# Side-chain replacements in a minibinder against a HigB family toxin

The target is a type II toxin-antitoxin system HigB family toxin.

Target sequence: MRVIAKRTLVRFWEVPGCEDAKAPLESWHDLVLKADWRSPQDVKAQIGNASICANNRVVFNIGGNKYRLVVEMQYRAGIAWVKFVGTHKRYDEIDVETINEY

Starting binder sequence: QSLLEQFQRALGDVRAAKQVAFELIYRVADADTAGKELSDEAYENFDKLQRFAQTEKRMSPEIPRAFENLARALQ

Predicted structure:
Amino acid sequence: MRVIAKRTLVRFWEVPGCEDAKAPLESWHDLVLKADWRSPQDVKAQIGNASICANNRVVFNIGGNKYRLVVEMQYRAGIAWVKFVGTHKRYDEIDVETINEY
Amino acid sequence: QSLLEQFQRALGDVRAAKQVAFELIYRVADADTAGKELSDEAYENFDKLQRFAQTEKRMSPEIPRAFENLARALQ
Repeated sequence: MRVIAKRTLVRFWEVPGCEDAKAPLESWHDLVLKADWRSPQDVKAQIGNASICANNRVVFNIGGNKYRLVVEMQYRAGIAWVKFVGTHKRYDEIDVETINEY
Repeated sequence: QSLLEQFQRALGDVRAAKQVAFELIYRVADADTAGKELSDEAYENFDKLQRFAQTEKRMSPEIPRAFENLARALQ
């Protein structure tokens, strides 16, 4: 699938204190590039701890429990739209269904 | 038959303009994935085009300029 955009992930791990997000975000990005997810079930089958949410949104755990990645899936177009990436603390303060920081 | 010419021909039809915008968005996404260095301005235009393609029901005047600038940045 396409990820829109890797730049958003790069800028996140370049924030002081977030550098350890680089390796797990790169691994997630590489996995998604090779994936052909056609439905939420395909996502969950490959990434068992992903959370399926409303509005075609999926929440991924990054770096164990340290970071959260919110993605809006457009399955027909094969696109994963990055909507939020941050600490789990920041994630507890957002509305997953509506957040659009990117 | 460039994407810019296609987009200019679609200005009277928001749905058609969105389809051409998605084509440019895919090319920018592929370049970003491949590690091509794009300017901060190019990424600003990319964000405007993404918002137009995903959510807007009408074309604001800035969208044709954003499309043009972004298309040139890929050349």

All structures here are predicted, and every outcome is computed from the modelled interface rather than measured.

## D32→E

Binder D32, in helix 2, hydrogen-bonds to the backbone of target K6 and R7 and rests against R7. Lengthening it to glutamate is computed to be unfavorable. E32 trades those hydrogen bonds for a salt bridge with target R7. Because K6 and R7 begin a target helix, where backbone NH groups lie exposed, the shorter aspartate probably places its carboxylate better.

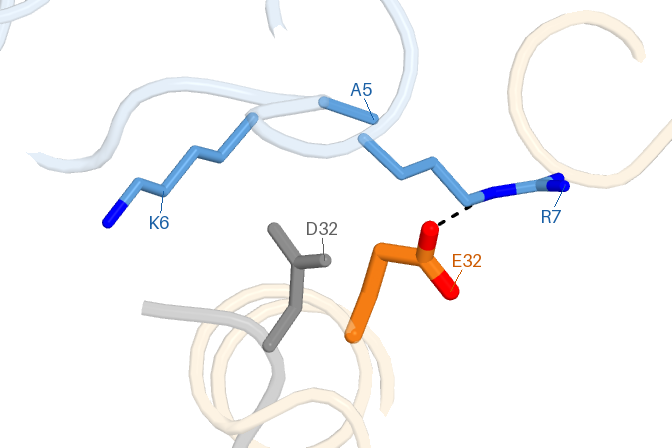
D32→E beside target A5, K6 and R7, with the old side chain gray, the new one orange and target residues blue. In every panel, a dashed line is a polar contact in that particular model; the discussion ignores those that don't recur across predictions.

## D32→P + D40→E

Proline replaces the backbone-bonding D32, while binder D40, in helix 3 and without a lasting target contact, becomes glutamate. The pair is computed to be strongly unfavorable, and the binder cannot be placed reliably. Proline lacks the carboxylate and may distort helix 2, although this mutant does not separate the two replacements.

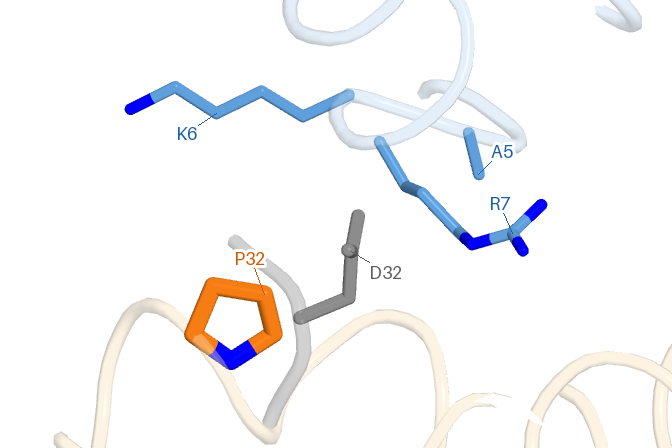
D32→P near target A5, K6 and R7, with the mutant laid onto the earlier pose.

## A29→V

Binder A29, in helix 2, lies against the target strand residues R2 and I4. Valine here is computed to be unfavorable. It touches the same residues, but binder D32 loses its hydrogen bond to the target R7 backbone. The branched side chain may nudge the neighboring helical turn out of position.

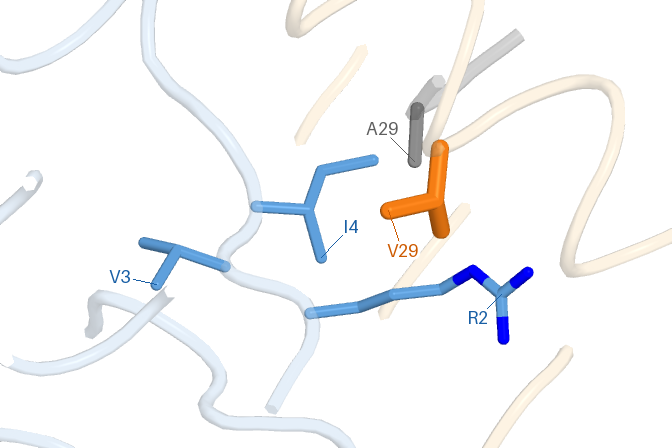
A29→V beside target R2, V3 and I4.

## D32→W + Q54→Y

Aromatic rings replace binder D32, at the start of the target helix, and Q54, a helix 3 residue with no consistent partner. The result is computed to be highly unfavorable, with no dependable binding geometry. Tryptophan seems ill suited to the aspartate's backbone site, but Y54 could also contribute.

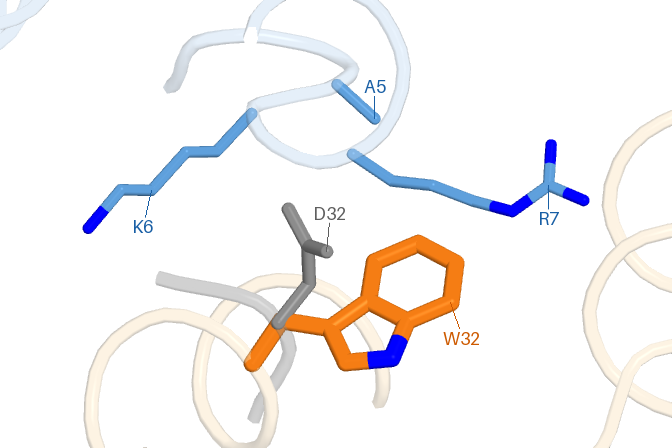
D32→W overlaid on the earlier pose, with target A5, K6 and R7.

## Y26→F + Y43→R

Binder Y26, in helix 2, contacts target R2 and I79, while Y43, in helix 3, only grazes target R7. Together the replacements are computed to be about neutral, and neither is kept. F26 retains the tyrosine's partners and R43 finds no steady one, suggesting that neither hydroxyl matters much in this pose.

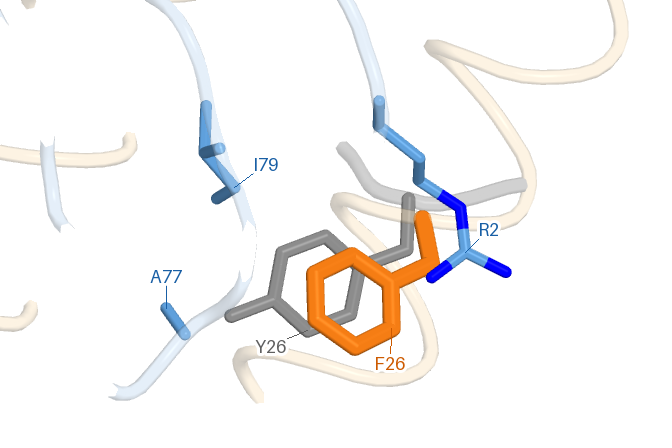
Y26→F with target R2, A77 and I79.

## D32→I

This mutant changes only binder D32, putting a branched hydrocarbon where the carboxylate meets the target K6 and R7 backbone. It is computed to be unfavorable, and its placement is uncertain. A likely reason is that the isoleucine side chain cannot accept hydrogen bonds. The starting sequence remains the working design.

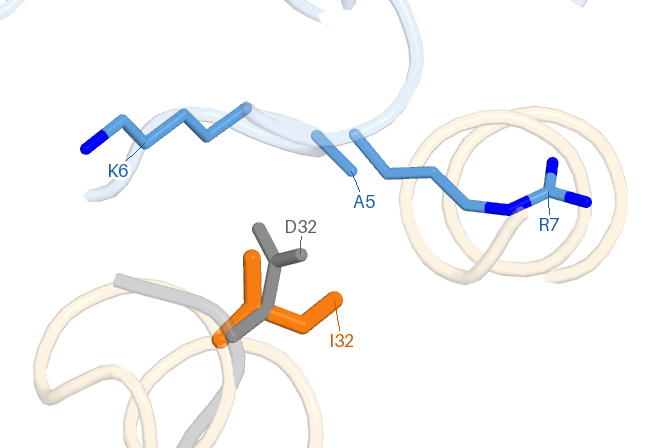
D32→I superimposed on the earlier pose, near target A5, K6 and R7.

## T33→E + E44→R

Binder T33, in helix 2, touches target L33, whereas E44, in helix 3, has no regular target contact. This combination is computed to be favorable and becomes the working design.

E33 still touches target L33 and adds a salt bridge to target K6 and a hydrogen bond to target H29. The pose shifts: the backbone of binder L38 and the carboxylate of D40 engage target R7, and binder Y43 settles against target I4. In exchange, binder A29 leaves target I4, and D32 loses its bond to the target R7 backbone. Since R44 remains unengaged, E33 is the more plausible cause, though it is not introduced alone.

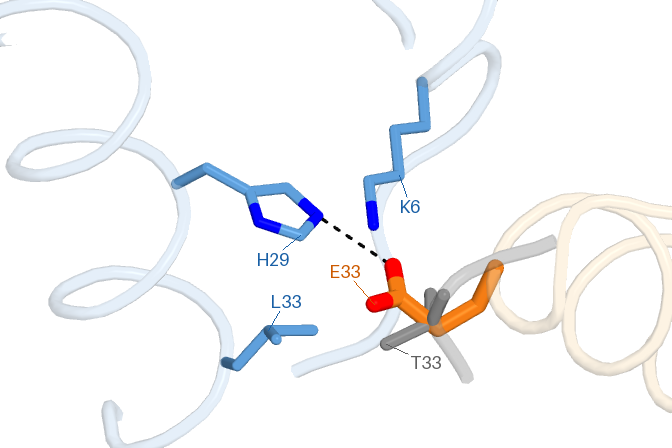
T33→E with target K6, H29 and L33.

## Y26→W + D30→W

Binder Y26 now contacts target R2, A77 and I79 and hydrogen-bonds to the A77 backbone. A turn along helix 2, D30 forms a salt bridge with target R2. Tryptophan at both positions is computed to be strongly unfavorable, leaving no trustworthy pose. The lost charge pairing, crowding around target R2, or both could be responsible.

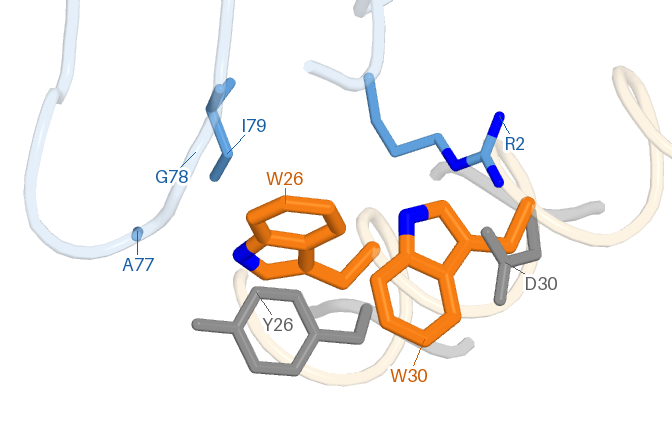
Y26→W + D30→W with target R2, A77, G78 and I79.

## Y43→F

In the working design, binder Y43 sits against target I4, A5 and R7. Removing its hydroxyl is computed to be very unfavorable. F43 disengages, the binder shifts, binder L38 and D40 release target R7, and binder F46 leaves target I4. Tyrosine may help hold the newer pose, which would explain why it was dispensable when it only grazed the target. The contacts do not reveal the hydroxyl's exact role.

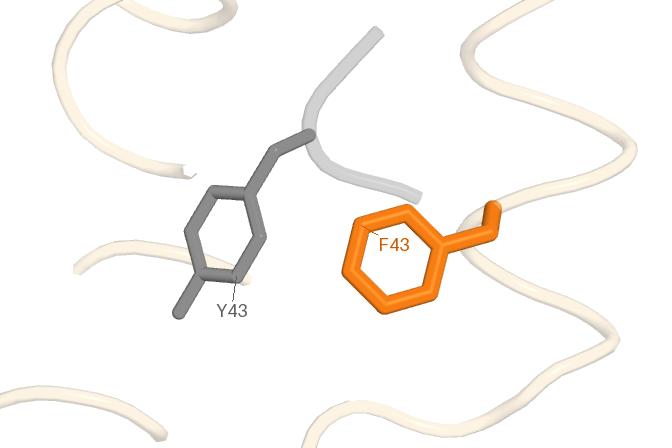
Y43→F with the old binder laid onto the new pose and no target residue near enough to draw.

## E33→V

Binder E33 pairs with target K6, hydrogen-bonds to H29 and touches L33. The valine mutant is computed to be strongly unfavorable and has no well-defined position on the target. Valine can reproduce neither polar interaction, which supports the inference that this site favors a long, acidic side chain.

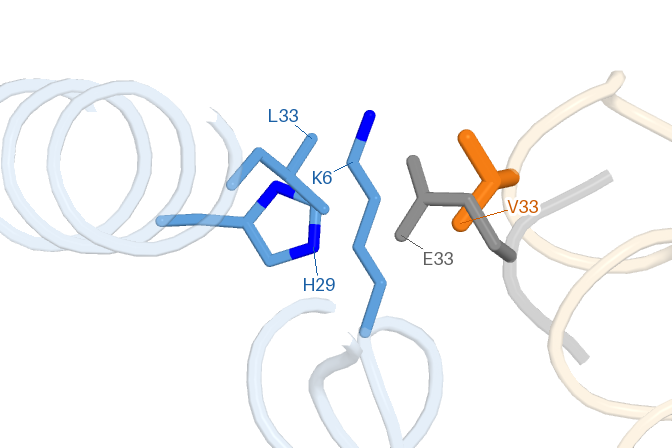
E33→V beside target K6, H29 and L33.

## D32→V

Binder D32 now lies against target I4 and A5 while hydrogen-bonding to the K6 backbone. Replacing it with valine is computed to be highly unfavorable, and no reliable complex emerges. Taken with the other mutants at this position, this suggests that both the carboxylate and its short reach matter.

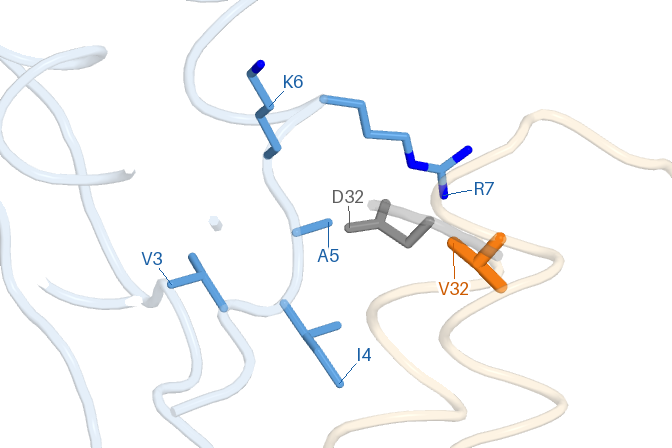
D32→V with target V3, I4, A5, K6 and R7.

## Q50→L

Binder Q50, in helix 3, leans on target W81. Leucine is computed to be favorable and joins the working design. L50 contacts target Q74 as well as W81, and binder Q54 gains a hydrogen bond to the target A77 backbone. Nonpolar packing against the target's strands probably outweighs what binder D47 loses: a salt bridge to target K83 and a hydrogen bond to target Y102.

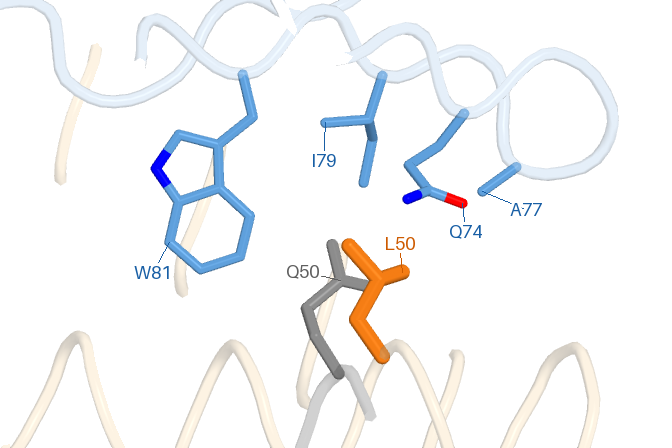
Q50→L among target Q74, A77, I79 and W81.

## Y26→W + Q54→G

Binder Y26 touches target R2 and I79, and binder Q54 contacts and hydrogen-bonds to target Q74. Both also bond to the target A77 backbone. The double replacement is computed to be favorable and is carried forward.

W26 keeps the contact with target R2 and the A77 bond, while G54 only brushes target Q74 and R76. Binder F22 and I25 gain contacts with target R76 and I79, respectively, and binder L50 leaves target W81. Glycine may make room for this repacking, but neither replacement can be credited alone. Tolerance of W26 here points to D30→W as the earlier problem, although the surrounding sequence differs.

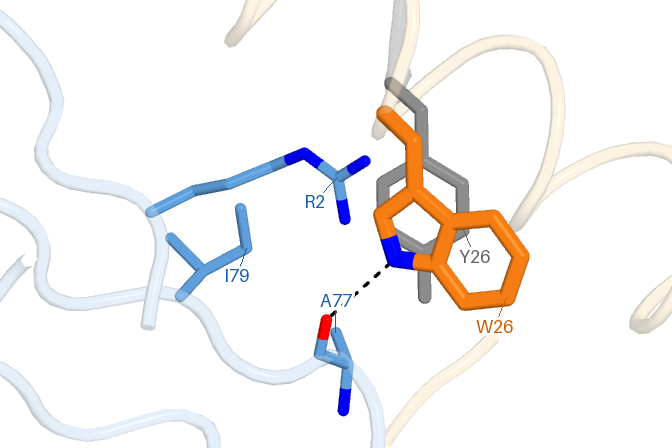
Y26→W beside target R2, A77 and I79.

## D30→R + L38→Y

Binder D30 forms a salt bridge with target R2, and the loop residue L38 bonds through its backbone to target R7. This mutant is computed to be unfavorable. Y38 preserves the backbone bond, but R30 brings a positive charge next to target R2. Binder E33 turns from target K6 and H29 to R2, and D40 loses target R7. Charge repulsion plausibly drives the rearrangement, though Y38 may share the blame.

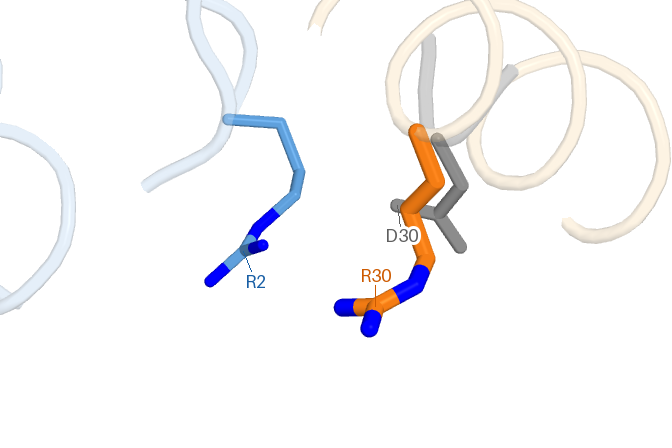
D30→R next to target R2.

## T55→S

Binder T55, in helix 3, makes only glancing contact with target Q74. Serine is computed to be essentially neutral and is not adopted. It just reaches target R76, and binder D47 and L50 regain target W81 without evident benefit. Position 55 appears peripheral.

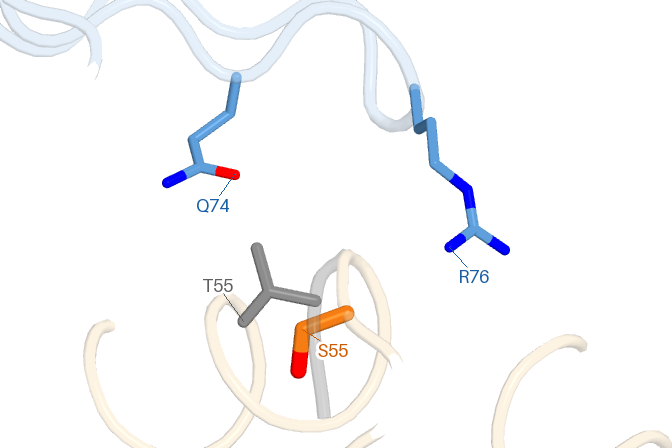
T55→S near target Q74 and R76.

## I25→L

Binder I25, in helix 2, rests on target I79. The switch to leucine is computed to make little difference, so isoleucine stays. L25 scarcely reaches target I79, while binder E56 gains a salt bridge with target R76. These changes may offset each other, or both may be minor.

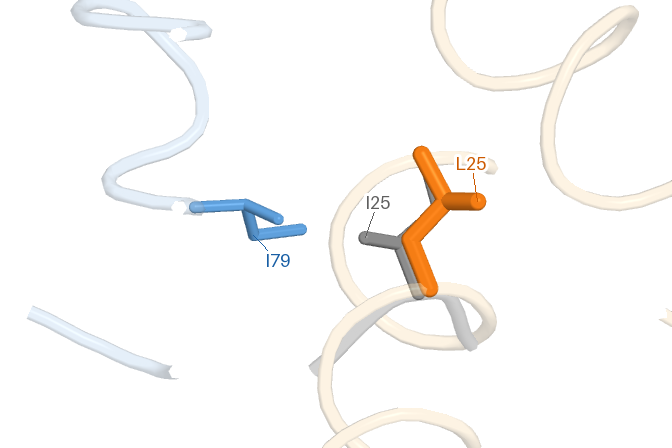
I25→L beside target I79.

## What the predictions favor

The best design carries Y26→W + T33→E + E44→R + Q50→L + Q54→G. Relative to the start it is computed to be strongly favorable, and its interface is predicted with confidence.

Final binder sequence: QSLLEQFQRALGDVRAAKQVAFELIWRVADADEAGKELSDEAYRNFDKLLRFAGTEKRMSPEIPRAFENLARALQ

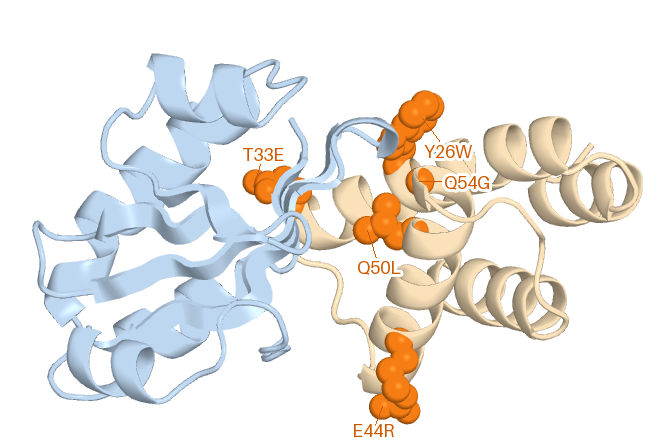
The final complex, with the target pale blue, the binder pale orange and side chains that differ from the start as orange spheres.

The predictions favor acidic binder residues facing the target's basic N-terminal segment: D30 at target R2, E33 at target K6 and H29, and D40 at target R7. At binder position 32, which meets the target K6 backbone, they prefer aspartate to every alternative tried, even glutamate.

Alongside these charges, they favor aromatic and nonpolar packing. That means an aromatic ring at binder position 26 against target R2, tyrosine at 43 against target I4, A5, R7, W81 and Y102, and leucine at 50 against target Q74 and I79. Binder F46, never varied, covers target I4, I79 and W81, while binder positions 25 and 55 tolerate conservative replacements.

The models argue against valine at binder position 29, nonpolar residues at 32 or 33, and removing the Y43 hydroxyl once that ring is engaged. On the weaker evidence of paired replacements, they also disfavor a bulky or positive residue at binder position 30.